# Designing a minibinder against a DUF3060 domain-containing protein from Xanthomonadales

Target sequence: MSLLLRTSLLLALGALPFAVPAAKNSSVAEEAGQKMTVSQEGADVVHFCAELEDVSFVGSGNRIEANGPCRSVSIVGSDNSAVLMVQPERVSVDGNNNQVHWIPSDRPKPAITVNGRGNAVDRRKDE

Starting binder, 85 residues: MSEREKFEEFLRELYEVVKEEAGDEVGDEELFKKFMKELAKKNEAWRDFFWTLIKNPKWKRRFLKSIREPENLKTFLRLYKKFVQ

Backbone model:
Amino acid sequence: MSLLLRTSLLLALGALPFAVPAAKNSSVAEEAGQKMTVSQEGADVVHFCAELEDVSFVGSGNRIEANGPCRSVSIVGSDNSAVLMVQPERVSVDGNNNQVHWIPSDRPKPAITVNGRGNAVDRRKDE
Amino acid sequence: MSEREKFEEFLRELYEVVKEEAGDEVGDEELFKKFMKELAKKNEAWRDFFWTLIKNPKWKRRFLKSIREPENLKTFLRLYKKFVQ
């Protein structure tokens, strides 16, 4: 039993902690007329929408947190999980198995466009 | 603690982080708080964001950590600099 635990721990530490290189923060955030694109793969992404931006998150397997007032949010890819701190005006999803949830407000509900399968796009229900 | 006191505490917490990272690019705490209050007054989305963080300490901690990142800090300071000019 102890050999199995030590071996698994060593392999896990060697593989998992160093699977994310220092370049995960090198995503390109492009500001063109309040349009931003954030490209990442399998990352924890924290993006700050300061000026009512239209932001697009491109890639797969990301955990996304969008802070500040994002005017529209687009998810392009698969297996992403996104929490939007401010209810946007529009949410668009193109891909599979994405989850997009926002903290609800009294402002009008977002316009929602979803393409692909297994996507969940709705207000955050609990908590 | 009252809602006003919670908001003031949040502003102080945010100022401490921003001042640590930005140094002389941000003024004193009073000027910074005035900036944040004006932002919240003029824009419902900003006000909603601040209150989301105040009510959710886990999200507040993540945000305060993320604002230290150079690109996020730069974006935030751009807003601040527009206010003070």

The structures here are modelled, and every effect on binding is a computed estimate that no experiment has tested.

## Trp46, on helix 3

The first mutant carried two substitutions in the binder, W46E on helix 3 and R78S on helix 5. Trp46 packed against the target's Phe48, Ala50 and Pro69, and its side chain hydrogen-bonded to the backbone of Ala50. Arg78 had no lasting contact with the target. Predicted affinity fell sharply, and the starting design remained the running best. The new side chains could not be placed with confidence. A likely reason is that glutamate is charged and lacks the broad aromatic surface that had covered this nonpolar patch, though the two substitutions were not separated.

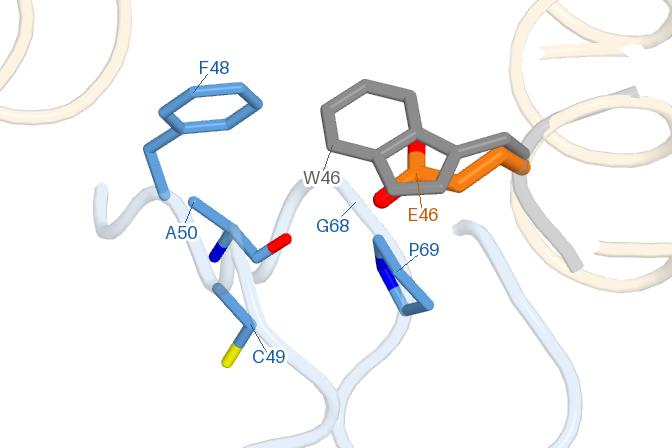
W46E, with the variant laid onto the earlier design's pose, near target residues Phe48, Cys49, Ala50, Gly68 and Pro69; the old side chain is gray, the new one orange and the target blue. The close-ups each come from a single predicted structure, whose polar contacts are dashed; the text goes by what most predictions agree on, which may be fewer bonds.

## Phe49 and Thr52, one turn further along

The next mutant combined F49G and T52Y on helix 3 with E69N in a loop of the binder. Phe49 packed on the target's Asn67, Gly68, Met85 and Val86, while Thr52 packed on Ile103. Glu69 made no steady contact. The modelled interface deteriorated badly, so the running best stayed in place. None of the three new residues had a reliable modelled position. Glycine has no side chain with which to replace the phenylalanine's packing, which probably contributed, but the share of each substitution is unknown.

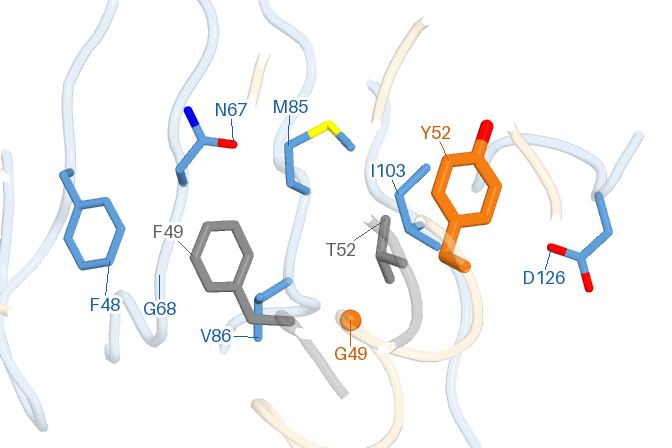
F49G and T52Y beside target residues Phe48, Asn67, Gly68, Met85, Val86, Ile103 and Asp126.

## Helix 5 and its neighbors on helix 3

Three substitutions on helix 5 came together in the next mutant: E71A, R78V and K82R. Only Lys82 had a steady partner, a salt bridge with the target's Glu51; Glu71 and Arg78 had none. Predicted binding was weaker, and the running best was kept. The new contacts could not be modelled reliably. Because arginine keeps the positive charge of lysine, the known contacts do not explain the loss.

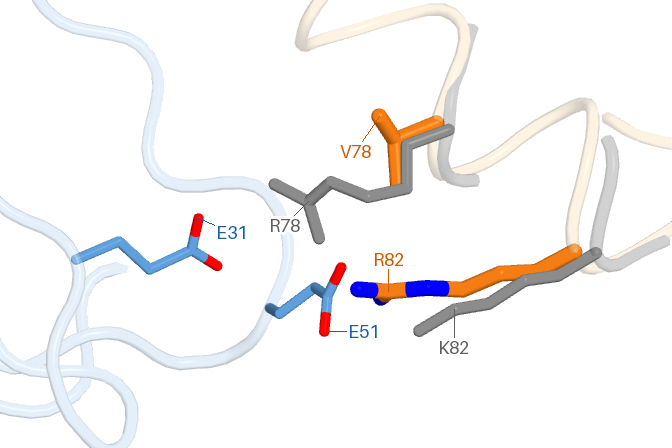
K82R and R78V, with the variant laid onto the earlier design's pose, near target residues Glu31 and Glu51.

Another mutant joined W46V on helix 3 to R78Y and L79N on helix 5. Trp46 had its packing on Phe48, Ala50 and Pro69 and its hydrogen bond to the Ala50 backbone, and Leu79 packed on Ala50 and Glu51. Arg78 was again without a steady contact. Predicted affinity decreased, leaving the running best unchanged. No trustworthy placement emerged for the new side chains. Valine is much smaller than tryptophan and asparagine is more polar than leucine, so lost nonpolar packing is a plausible cause.

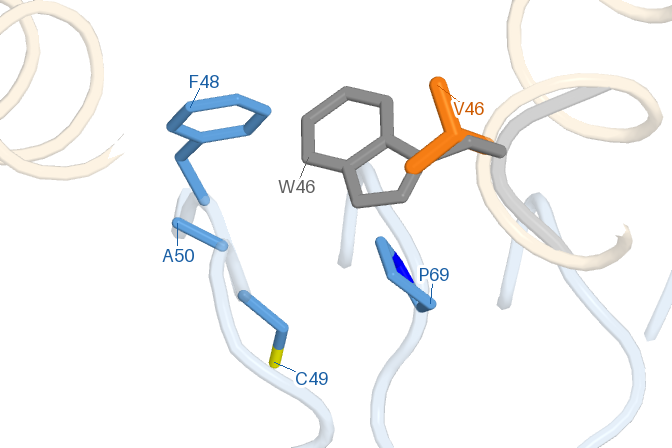
W46V, with the variant laid onto the earlier design's pose, near target residues Phe48, Cys49, Ala50 and Pro69.

F49Y and T52I were then tried as a pair on helix 3. Phe49 filled the surface formed by the target's Asn67, Gly68, Met85 and Val86, and Thr52 touched Ile103. This mutant was expected to reduce affinity, and it was not carried forward. The positions of Tyr49 and Ile52 remained uncertain. Tyrosine adds a polar hydroxyl to a largely nonpolar contact, which may have been unfavorable, but the pair does not show which substitution mattered.

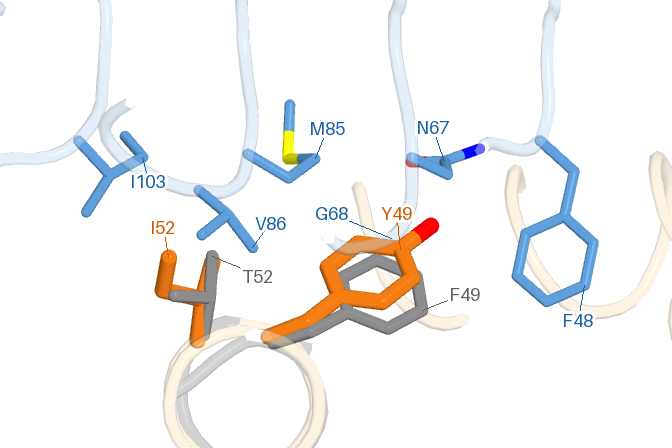
F49Y and T52I, with the variant laid onto the earlier design's pose, near target residues Phe48, Asn67, Gly68, Met85, Val86 and Ile103.

On helix 5, a further mutant held T75I and R78L. Thr75 packed on the target's Phe48, and Arg78 lacked a steady contact. The modelled interface became worse, and the running best stood. Ile75 kept Phe48 and added Val28, while Leu78 still found no lasting partner. The binder also shifted: Trp46 gained Gly68, but Ile67 lost Phe48, Leu79 lost Glu51, and Lys82 lost its salt bridge with Glu51. Those losses may have outweighed the added nonpolar contact.

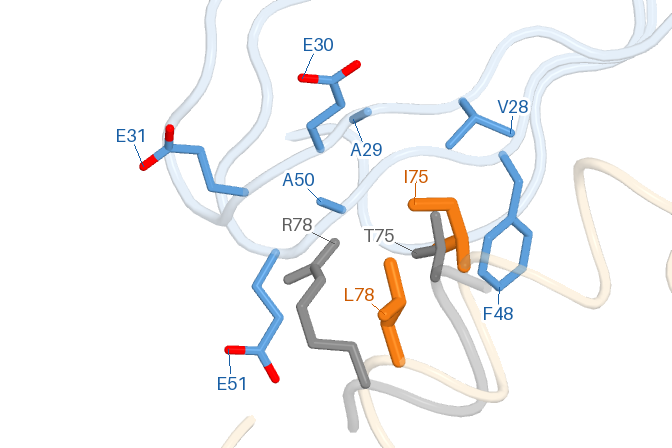
T75I and R78L near target residues Val28, Ala29, Glu30, Glu31, Phe48, Ala50 and Glu51.

A45E on helix 3 and L79K on helix 5 made up the following mutant. Ala45 packed on the target's Pro69, and Leu79 on Ala50 and Glu51. Predicted affinity decreased, so neither substitution was retained. Glu45 still packed on Pro69 but lay close to the target's Glu89, which carries the same charge. Lys79 formed a salt bridge with Glu51 as Lys82 lost its own. The repulsion near Glu89, with no net gain in salt bridges to Glu51, offers a reasonable explanation.

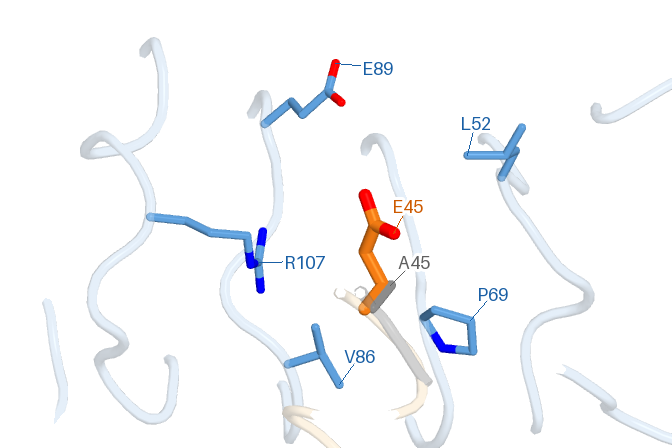
A45E, with the old binder laid onto the new pose, near target residues Leu52, Pro69, Val86, Glu89 and Arg107.

F49Y returned in another mutant, now beside L79I. As before, Phe49 packed on Asn67, Gly68, Met85 and Val86, and Leu79 on Ala50 and Glu51. Predicted binding was weaker, and the running best held. Tyr49 preserved all of the phenylalanine's packing and gained a hydrogen bond to Asn67. Ile79, however, had only slight contact with Ala50 and Glu51, while Phe63 lost Asn67 and Lys82 lost its salt bridge with Glu51. The new hydrogen bond perhaps did not repay those losses.

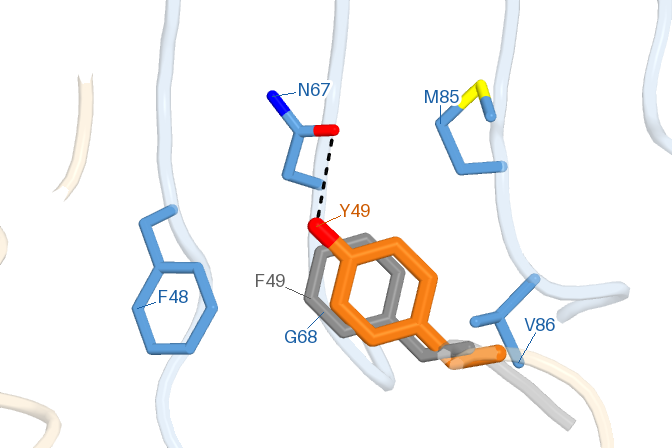
F49Y near target residues Phe48, Asn67, Gly68, Met85 and Val86.

Next came W46L on helix 3 with S66D on helix 4. Trp46 was the residue covering Phe48, Ala50 and Pro69 and bonded to the Ala50 backbone; Ser66 only grazed the target's Val46 and Asn67. This mutant was expected to reduce affinity and was set aside. Neither new side chain had a dependable position. Leucine is nonpolar but smaller than tryptophan and not aromatic, so reduced coverage is one possible reason, with the effect of Asp66 unresolved.

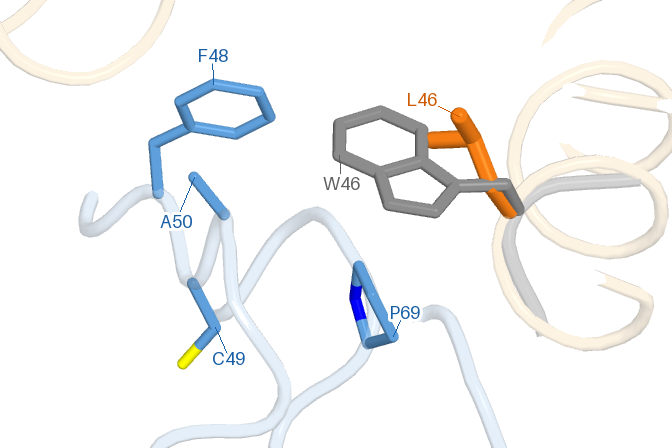
W46L, with the variant laid onto the earlier design's pose, near target residues Phe48, Cys49, Ala50 and Pro69.

## Arg62, and Thr52 by itself

R62N was a single substitution on helix 4. Arg62 formed a salt bridge with the target's Glu65. Predicted affinity was essentially unchanged, and the running best was not replaced. Asn62 made only marginal contact with Glu65. An uncharged asparagine cannot form the salt bridge, so that interaction may have contributed little in this particular pose.

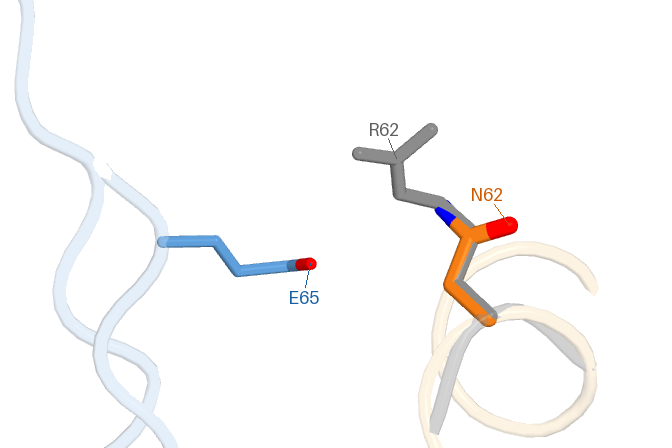
R62N, with the old binder laid onto the new pose, near target residue Glu65.

T52V was also tested alone. Thr52, on helix 3, packed on the target's Ile103. Predicted affinity rose strongly, and the substitution was carried forward in a new running best. Val52 kept Ile103 and added Met85. As the pose shifted, Trp51 reached Arg6, Asn72 hydrogen-bonded to the backbone of Val46, and Leu79 packed on Phe48. Replacing a hydroxyl with a methyl group probably suited this nonpolar spot better.

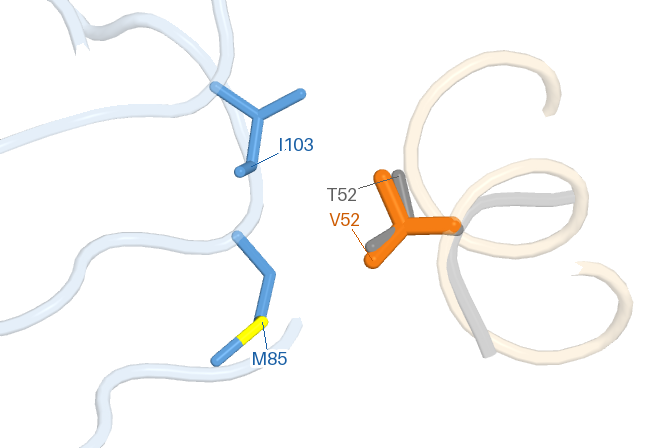
T52V, with the old binder laid onto the new pose, near target residues Met85 and Ile103.

## Helix 2 and the loop after it

Building on T52V, a mutant combined K37Y on helix 2 with N43S in the following loop. Lys37 packed on the target's Ala15, whereas Asn43 had no steady target contact. The modelled interface improved, and both substitutions joined the running best. Yet neither Tyr37 nor Ser43 had a steady contact in this model, and Ala45 lost its packing on Pro69. The contacts therefore do not explain the gain, nor can it be assigned to either substitution.

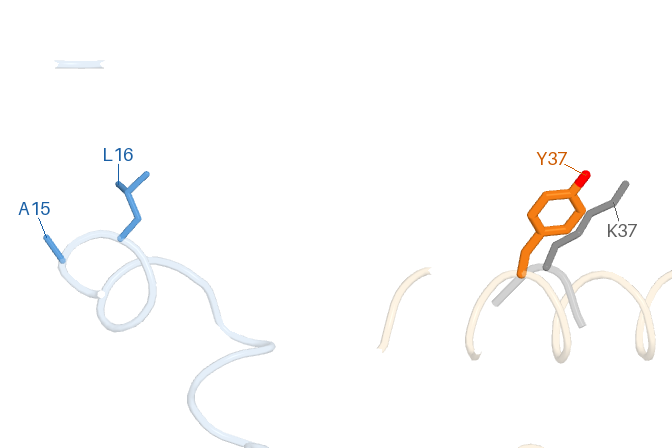
K37Y near target residues Ala15 and Leu16.

## Ala45 and helices 4 and 5

A45M, R62Q and N72K were introduced together on helices 3, 4 and 5. In the running best, Ala45 lightly touched Pro69, Val86 and Arg107. Arg62 now bridged both Asp44 and Glu65, and Asn72 packed on Phe48 while hydrogen-bonding to the backbones of Val46 and Phe48. Predicted affinity fell steeply, and all three were dropped. Met45 packed on Leu52, Pro69, Arg71, Val86 and Arg107, but Gln62 barely reached Glu65 and Lys72 kept only Phe48. Elsewhere, Val52 lost Met85, Phe63 lost Asn67 and Ser66 lost Val46. The lost salt bridges and hydrogen bonds may have outweighed methionine's added packing.

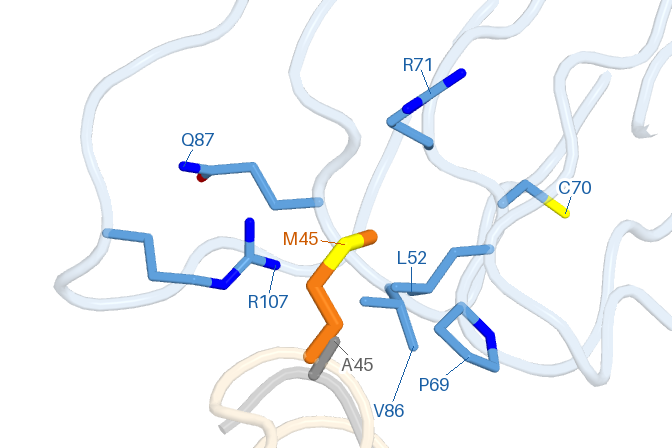
A45M near target residues Leu52, Pro69, Cys70, Arg71, Val86, Gln87 and Arg107.

The next mutant combined K41E on helix 2, E69Q in a loop and L79A on helix 5. Lys41 had no steady contact, Glu69 only brushed Val46, and Leu79 packed on Phe48 and Glu51. Predicted binding was stronger, and the three substitutions entered the running best together. Glu41 remained without a steady contact, Gln69 still brushed Val46, and Ala79 touched nothing steadily. With a shift in pose, Ala45 packed on Pro69, Trp46 hydrogen-bonded to Glu51, and Trp51 packed on Leu5. Those gains may have compensated for the leucine's lost packing, but no single substitution can be credited.

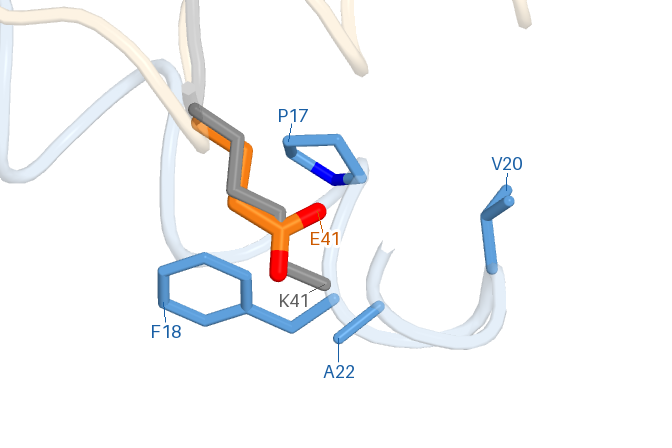
K41E, with the old binder laid onto the new pose, near target residues Pro17, Phe18, Val20 and Ala22.

## Helix 3 from Arg107 to Leu10

E44R and F49V were paired on helix 3. Glu44 packed on the target's Arg107, and Phe49 on Asn67, Gly68, Met85 and Val86. Predicted affinity dropped markedly, and the running best stayed. Arg44 still packed on Arg107, now with like charges close together, while Val49 touched Gly68, Pro69 and Val86 but not Asn67 or Met85. Ser43 gained a hydrogen bond to Glu51, Trp46 exchanged its own for packing there, and Leu53 gained Met85; Asp48 lost its hydrogen bond to Ser105 and Trp59 lost Arg124. Charge repulsion and the smaller side chain both plausibly contributed.

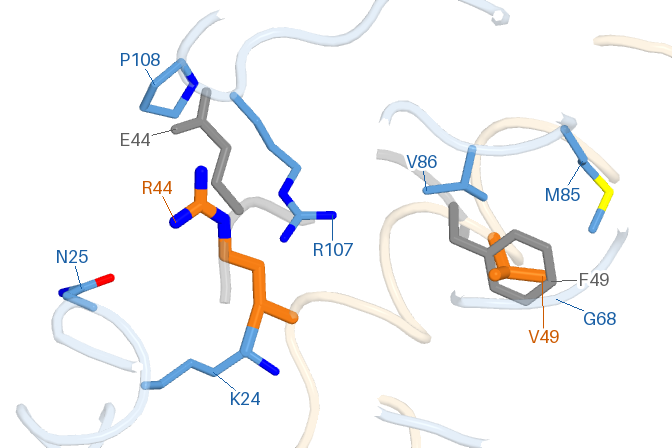
F49V and E44R near target residues Lys24, Asn25, Gly68, Met85, Val86, Arg107 and Pro108.

R47Q on helix 3 was combined with R62G on helix 4. Arg47 packed on the target's Leu10, and Arg62 held its salt bridges with Asp44 and Glu65. The modelled interface deteriorated severely, so the running best was retained. Gln47 only skimmed Leu9 and Leu10, and Gly62 made no steady contact. Trp46 also lost its hydrogen bond to Glu51, and Val52 lost Met85. Loss of the charged side chain at position 62 is a likely contributor, though the pair leaves its share unsettled.

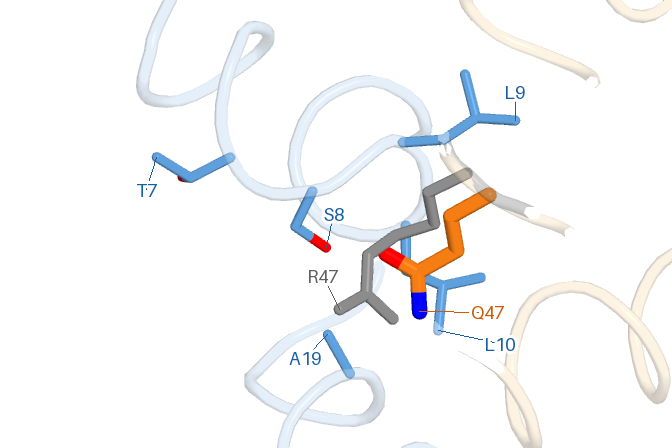
R47Q near target residues Thr7, Ser8, Leu9, Leu10 and Ala19.

## The overall best design

The best design carried T52V, K37Y, N43S, K41E, E69Q and L79A. Its predicted affinity was far higher than the starting design's, and its modelled interface was confident. In that model Tyr37 packed on the target's Leu13.

Final binder: MSEREKFEEFLRELYEVVKEEAGDEVGDEELFKKFMYELAEKSEAWRDFFWVLIKNPKWKRRFLKSIRQPENLKTFLRAYKKFVQ

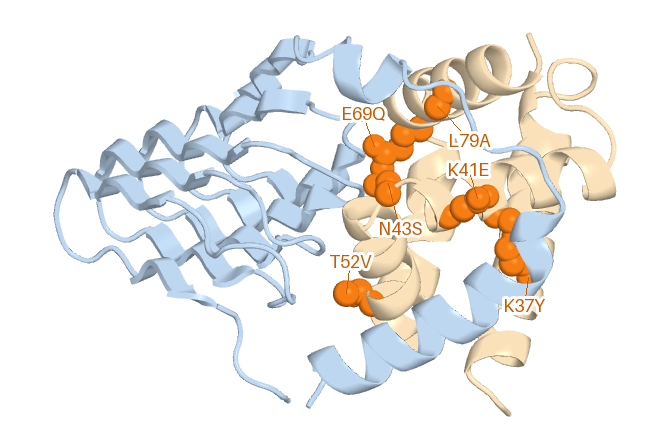
The whole final complex, with the target pale blue, the binder pale orange and the side chains that differ from the start shown as orange spheres.

## What this target wants from a binder

The predictions favored a nonpolar, largely aromatic center on helix 3. Position 46 seemed to need tryptophan over Phe48 and Pro69: glutamate, valine and leucine all appeared in weaker mutants, though always with other substitutions. Position 49 favored phenylalanine against Asn67, Gly68, Met85 and Val86; glycine, tyrosine and valine fared worse, again never alone. Position 52 gave the clearest lesson, since valine alone improved predicted binding beside Met85 and Ile103. Isoleucine and tyrosine there were tried only in weaker combinations.

Charge mattered around this center. Acidic residues at positions 44 and 48 suited the target's Arg107, and arginine at 44 is best avoided. Arginine at 62 could pair with Asp44 and Glu65, but its value seemed to depend on the pose: asparagine was neutral in the starting design, while glutamine and glycine appeared in much weaker later mutants. At position 45, small alanine was favored over glutamate, which approached Glu89, and over methionine, although both came with other changes. Asparagine at 72 is worth keeping for its backbone hydrogen bonds.

Position 79 tolerated alanine within a successful combination, so its leucine did not appear essential. The benefits of the helix 2 substitutions remain unexplained by direct contacts and are better treated as part of their combinations than as rules.